Q: The target is the terminase small subunit from an Alphaproteobacteria bacterium: MTDAAKNNQEIDQELDALATIIKRAERDLADDKMLTIGGLPERTQAVCAKVAEMPVEDGRQYTARLNALISELDTLGKNIASQQQDLLERLTKMDDENPAQNEPEQNGPGQT

The starting nanobody, numbered sequentially along the chain, is: EVQLVESGGGLVQAGGSLRLSCVASGIGANLNFAAWYRQPPGNERDWVATIMGSFIFYADSVKGRFTVSRDNAKNTLYLQMNSLEPEDTATYYCWDWGNPIWGQGTLVTVSS

Folding the sequences together gives this model.
Amino acid sequence: MTDAAKNNQEIDQELDALATIIKRAERDLADDKMLTIGGLPERTQAVCAKVAEMPVEDGRQYTARLNALISELDTLGKNIASQQQDLLERLTKMDDENPAQNEPEQNGPGQT
Amino acid sequence: EVQLVESGGGLVQAGGSLRLSCVASGIGANLNFAAWYRQPPGNERDWVATIMGSFIFYADSVKGRFTVSRDNAKNTLYLQMNSLEPEDTATYYCWDWGNPIWGQGTLVTVSS
């Protein structure tokens, strides 16, 4: 196997692995599991860097897959951030609506 | 079809700065997946920098001196070149990975 063929095989395998991981993460997010983005940006950046260093004719074969991968990763990151922000807002509203967690039945049934 | 027009080149003294622009036009034109290349006189075209969505990569020879940015509203890719050296003398080209067409380029001459 030539060096170019080995390099292409490594890129193909990493792109497939990343696509699989991102799709699984999106399914987990749809199931309301709390997620972090983890090392996905760093791994994606590494495979992007390998393609960026290729001769343009060789790198072009990966353009569509990389564009899709980066777009899906950006969407995943935004959805994770939105999930965390939405949770934080709900917790803040719960504190505002019931600020006195130390407010037992002092106001309630004691009135006659 | 997509067209790319580079501009901003010129003659500059060593240590100086230039900002190059690449305007993409035509149906489907965008610079989400784009790059800068340069061709020194009498030499092959060399990679300078690549932007892939939110990721930006630089050749070692320009790291810390060159900065890529993108203005999506203007469909324009920029290359800010600082601390220019005579070895940076080249015709600079932008490249749209989605629509692999080379433009005319813009000449940068760095005098010592």

A: All structures and binding outcomes here are computed predictions, and none has been measured.

Q: With N32L+F57K, is the binder predicted to become less sticky toward the target?

A: Yes, less sticky. In the starting design, the binder's Asn32 in CDR1 grazes target Asn67, and its Phe57 in CDR2 rests against target Gln45. The mutant has no reliably modelled pose, so neither mutation can be singled out. The starting design remains the incumbent.

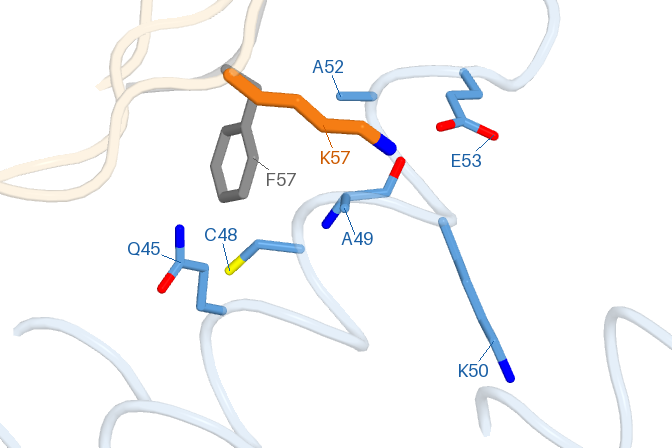
F57K laid onto the earlier pose near target Gln45, Ala49 and Ala52, with the old side chain gray, the new one orange and target residues blue. Here and below, any dashes link polar atoms that lie close in one sampled model; the discussion ignores those that don't recur across predictions.

Q: Is complex formation predicted to be favoured or disfavoured by F57V+G98D?

A: Favoured. Binder Val57 trades the phenylalanine's contact with Gln45 for the target's Cys48, Ala49 and Ala52, small residues that plausibly suit a compact hydrophobic partner. In CDR3, Gly98 only brushed target Thr63, and Asp98 only brushes target Arg60. Binder Phe33, Trp47 and Met52 also gain contacts. The mutations share the credit, and both carry forward.

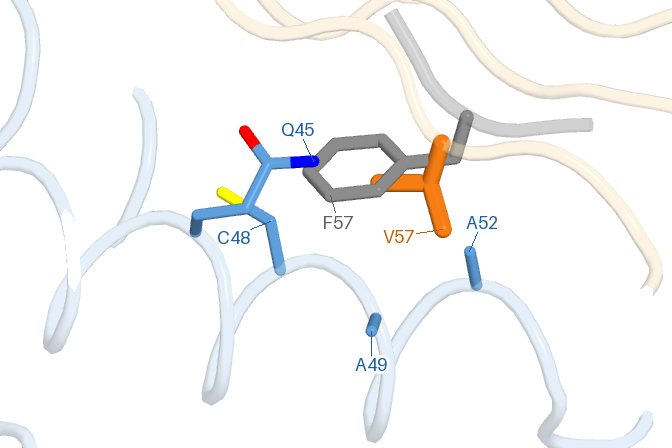
F57V beside target Gln45, Cys48, Ala49 and Ala52.

Q: Is M52R likely to be harmful to binding?

A: No, it is predicted to help. Met52 in CDR2 lay against target Cys48, Val51, Ala52 and Leu66. Arginine reaches a different patch, hydrogen-bonding to target Asn67 and lying along Ile70 and Ser71. Its long chain and polar tip seem suited to that mixed surface. The binder's framework Tyr37 also gains a hydrogen bond to the backbone of target Ala52, though binder Asn32 loses one to Asn67. This mutant becomes the incumbent.

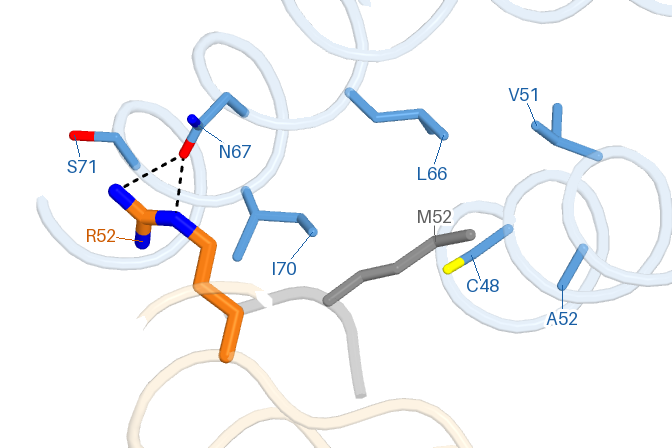
M52R with target Cys48, Val51, Ala52, Leu66, Asn67, Ile70 and Ser71.

Q: Does N99R+P100G make this a better binder in the predictions?

A: Yes, it does. In CDR3, Asn99 had no stable contact, while Pro100 leaned on target Arg60. Gly100 gives up most of that contact, but the backbones of binder Trp97, Asp98 and Arg99 now hydrogen-bond to Arg60. Replacing rigid proline with flexible glycine may let the loop settle around it, although the two mutations' effects cannot be separated. Both are kept.

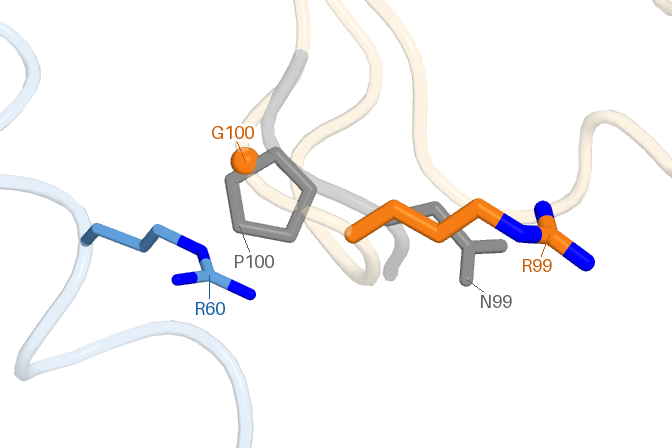
N99R+P100G beside target Arg60.

Q: How does A34M stack up against the incumbent on predicted binding?

A: Roughly level. Neither alanine nor methionine at this CDR1 position makes lasting contact with the target, which probably explains the indifference. Ala34 stays.

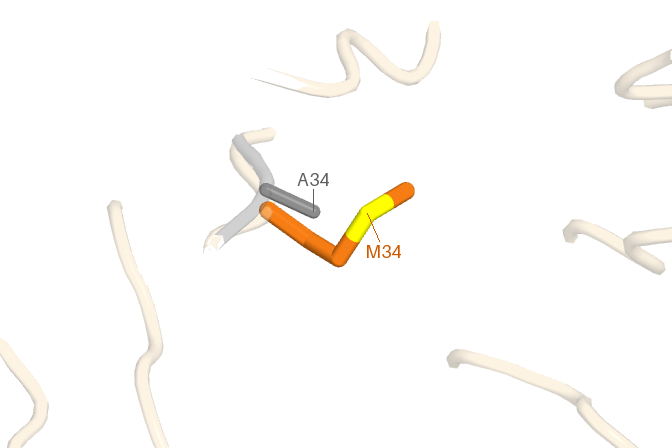
A34M, with no target residue near enough to draw.

Q: With F55L+G100I, is the binder expected to become less sticky?

A: Yes, much less. The incumbent's Phe55 in CDR2 covers target Thr44, Gln45, Cys48 and Ile70, while its Gly100 skims Arg60. No dependable pose emerges for the mutant. Leucine offers less surface and isoleucine could stiffen CDR3, but either explanation is conjecture. Neither mutation is kept.

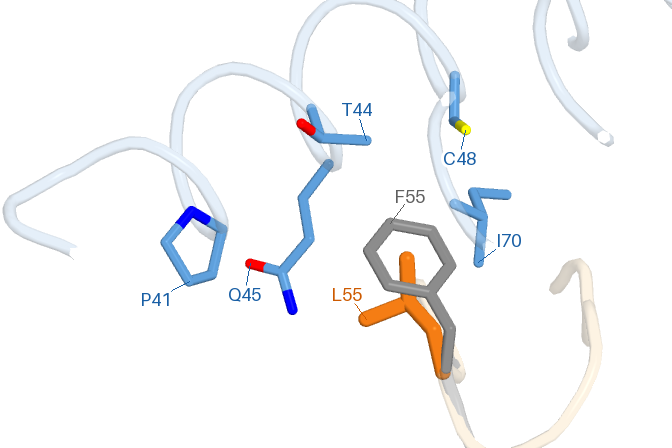
F55L laid onto the earlier pose near target Pro41, Thr44, Gln45, Cys48 and Ile70.

Q: Do the predictions favour or disfavour complex formation with S54H+R99W?

A: They strongly disfavour it. At binder position 54 in CDR2, histidine only grazes target Asp74, as serine did. Trp99 loses the backbone hydrogen bond that Arg99 made to target Arg60, and binder Trp97 loses touch with target Ala52. The bulky ring may unsettle CDR3, though a cost from His54 cannot be excluded. The incumbent stands.

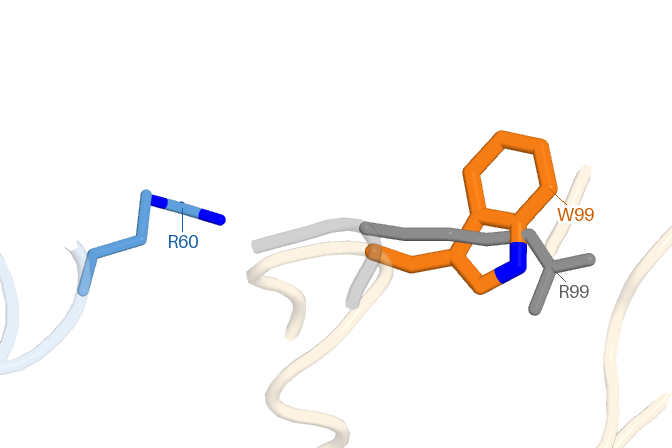
R99W beside target Arg60.

Q: Is V57D likely to harm binding?

A: Yes, the predicted harm is large. In the incumbent, Val57 sits against target Gln45. Asp57 finds no steady partner, and the binder adopts a different pose. A carboxylate is costly to strip of water, so it is probably a poor match for this largely uncharged stretch of helix. Val57 stays.

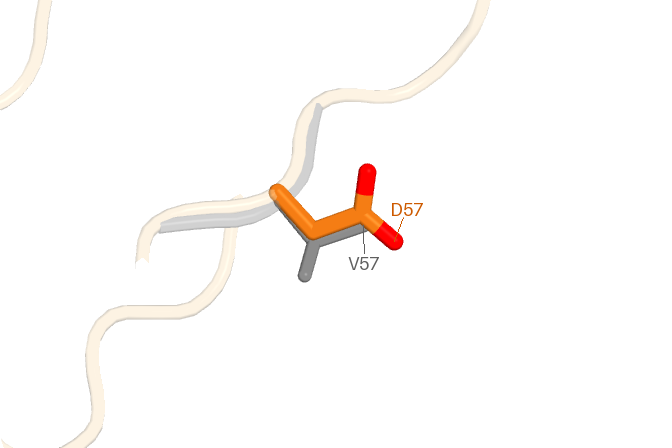
V57D with the earlier binder laid onto the new pose and no target residue near enough to draw.

Q: Does R52Y+W97E give a better predicted binder?

A: No, a far worse one, with no trustworthy pose. The binder gives up the arginine that bonds to target Asn67, along with the tryptophan that lies across target Ala52, Gly59 and Arg60. Glutamate might in principle pair with Arg60, but it cannot supply a broad ring surface. Either loss could be responsible, and both mutations are dropped.

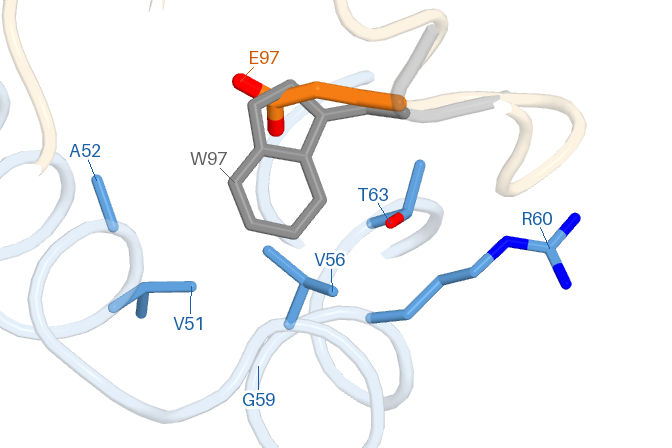
W97E laid onto the earlier pose near target Ala52, Val56, Gly59 and Arg60.

Q: How does F33Y+S54Q compare with the incumbent on predicted binding?

A: It falls behind. Binder Phe33 in CDR1 contacts target Thr63, Leu66 and Asn67, whereas tyrosine keeps only Asn67. Gln54 merely brushes target Ile70, Leu73 and Asp74. The hydrogen bonds from binder Tyr37 to target Ala52 and from binder Arg52 to target Asn67 disappear. The added hydroxyl may fit poorly here, though Gln54 could contribute. Neither carries forward.

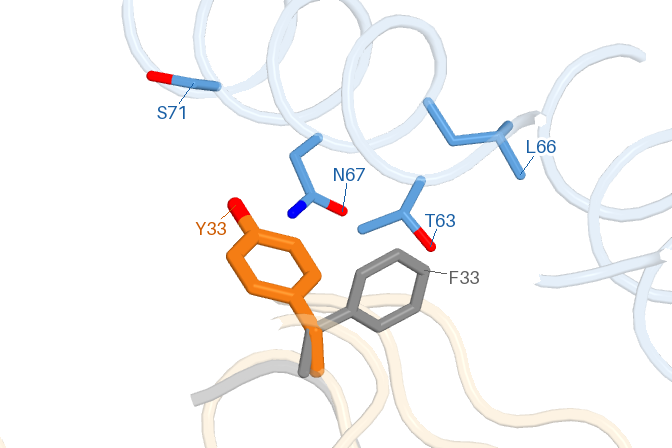
F33Y with target Thr63, Leu66, Asn67 and Ser71.

Q: With F55W, is the binder predicted to become less sticky?

A: No, about equally sticky. Binder Trp55 keeps the phenylalanine's contacts with target Thr44, Gln45 and Ile70 and gives up Cys48. It also reaches target Pro41 and Leu73 and hydrogen-bonds to Asp74. There is evidently room for a larger ring, but the contacts do not explain why the wider reach brings no gain. Phe55 stays.

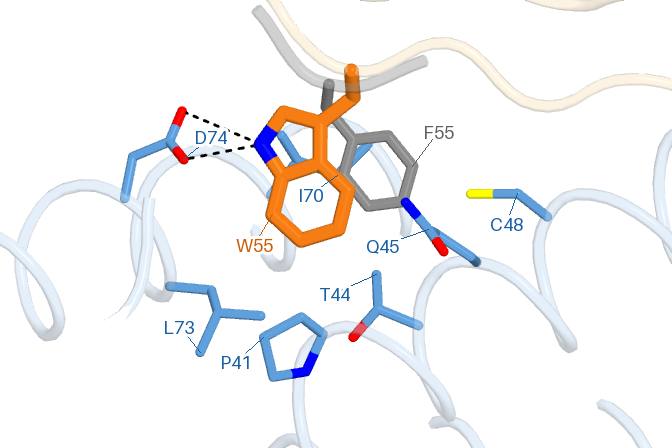
F55W with target Pro41, Thr44, Gln45, Cys48, Ile70, Leu73 and Asp74.

Q: Is complex formation computed to be favoured or disfavoured by N32F+F33Y?

A: Disfavoured. Binder Phe32 loses even the asparagine's light touch on target Asn67. Tyr33 again lets go of target Thr63 and Leu66, and binder Tyr37 again loses its hydrogen bond. The repeated pattern points toward F33Y, although it never appears alone. The incumbent is unchanged.

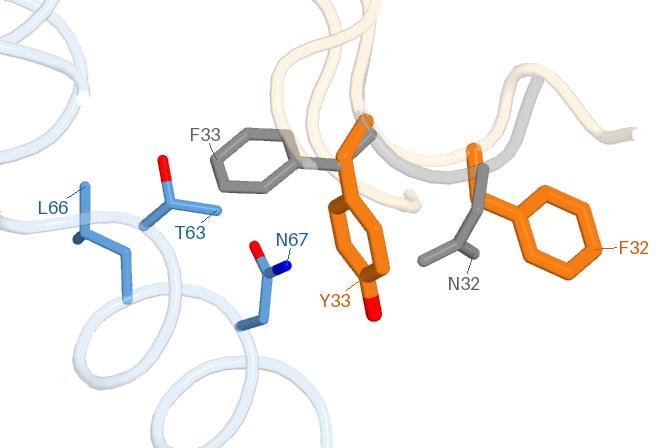
N32F+F33Y beside target Thr63, Leu66 and Asn67.

Q: Is F55L+G100T likely to be harmful to binding?

A: Yes, it is predicted to be very harmful. Binder Leu55 retains target Gln45, Cys48 and Ile70 but loses Thr44. Thr100 presses on target Arg60, which glycine hardly reached. The pose shifts, and binder Arg52, Trp95 and Trp97 each lose contact with part of the target. A branched residue at 100 may distort CDR3, but both such mutants also carry Leu55, so the cause stays open. Neither mutation is kept.

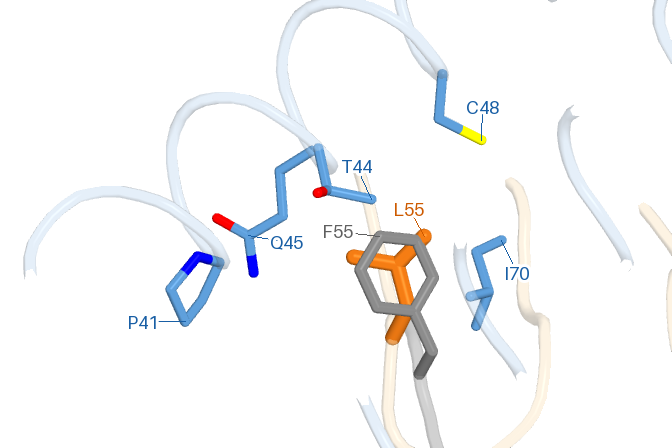
F55L with target Pro41, Thr44, Gln45, Cys48 and Ile70.

Q: Does F55M make this a better binder in the predictions?

A: No, it is about the same. Binder Met55 holds target Thr44, Gln45 and Ile70, dropping only Cys48. Together with the tryptophan result, this suggests the site accepts varied large hydrophobic side chains and does not require a ring. Phe55 remains.

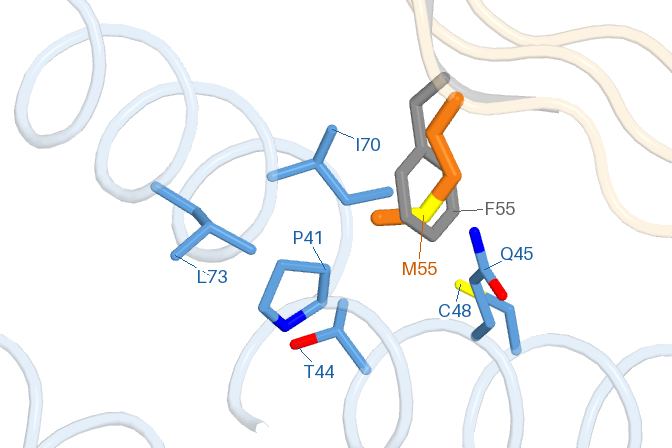
F55M with target Pro41, Thr44, Gln45, Cys48, Ile70 and Leu73.

Q: How does R52M+R99N stack up against the incumbent on predicted binding?

A: Behind it. Both binder positions revert to their starting residues. Met52 returns to target Cys48, Val51, Ala52 and Leu66, abandoning the hydrogen bond to Asn67. Asn99 loses the backbone bond to target Arg60 even with Gly100 present, which hints that the side chain at 99 helps position the loop. Both arginines stay.

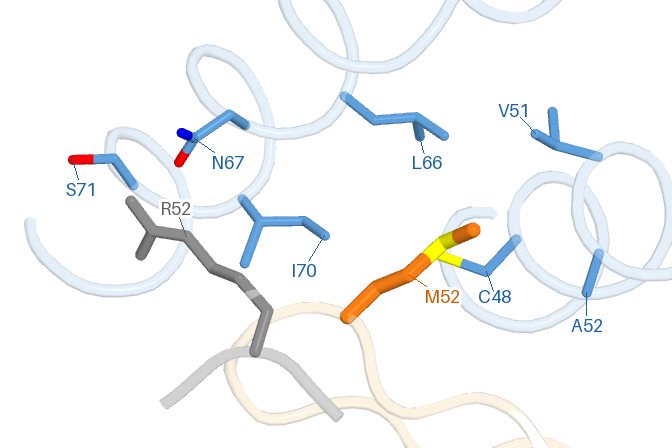
R52M with target Cys48, Val51, Ala52, Leu66, Asn67, Ile70 and Ser71.

Q: With R52W+R99K, is the binder expected to become less sticky?

A: Yes, far less. Binder Trp52 lies against target Cys48, Val51, Leu66 and Ile70 without bonding to Asn67, and binder Phe33 loses Leu66. Lys99 keeps the positive charge but not the backbone bond to target Arg60. Hydrophobic bulk at 52 and charge at 99 apparently cannot together replace the arginines, so the incumbent stands.

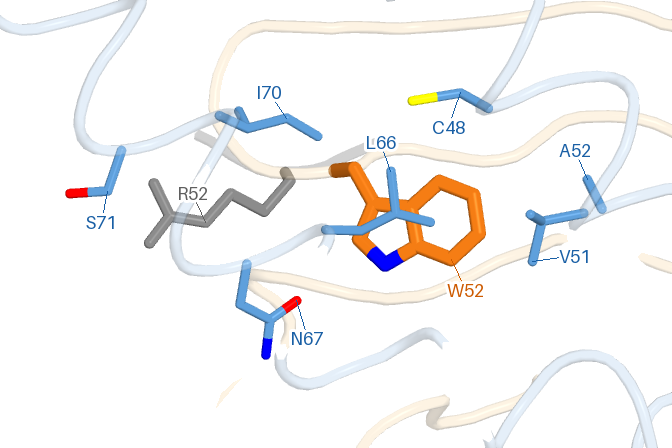
R52W with target Cys48, Val51, Ala52, Leu66, Asn67, Ile70 and Ser71.

Q: Which design comes out best overall?

A: The one carrying M52R+F57V+G98D+N99R+P100G, which has a confidently modelled interface and is predicted to bind far better than the start: EVQLVESGGGLVQAGGSLRLSCVASGIGANLNFAAWYRQPPGNERDWVATIRGSFIVYADSVKGRFTVSRDNAKNTLYLQMNSLEPEDTATYYCWDWDRGIWGQGTLVTVSS

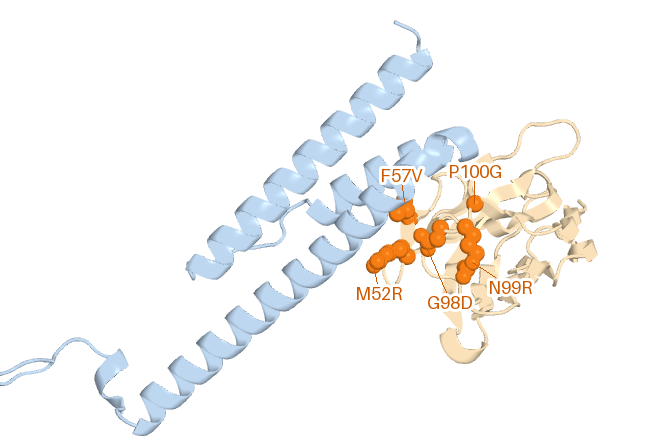
The whole final complex, with the target pale blue, the binder pale orange and side chains that differ from the start as orange spheres.

Q: What does this target want from a binder?

A: The predictions favour hydrophobic cover for its helical face, with hydrogen bonds to target Asn67 and Arg60. On the binder, they favour arginine at 52 to reach Asn67, the clearest gain from a lone mutation. They also favour phenylalanine at 33 against target Thr63 and Leu66, a compact valine at 57, and phenylalanine, tryptophan or methionine at 55 over target Thr44, Gln45 and Ile70.

In CDR3, the preferred run is Trp97, Asp98, Arg99 and Gly100, which offers its backbone to target Arg60 while Asp98 also bonds to Asn67. Binder Tyr37, Trp47, Trp95 and Trp102, none of them varied, complete the interface around target Ala49, Ala52 and Val56.

The predictions argue most directly against aspartate at binder position 57. On evidence from paired mutations only, they also discourage aromatics at 52, tyrosine at 33, leucine at 55, glutamate at 97, replacing Arg99, and branched side chains at 100.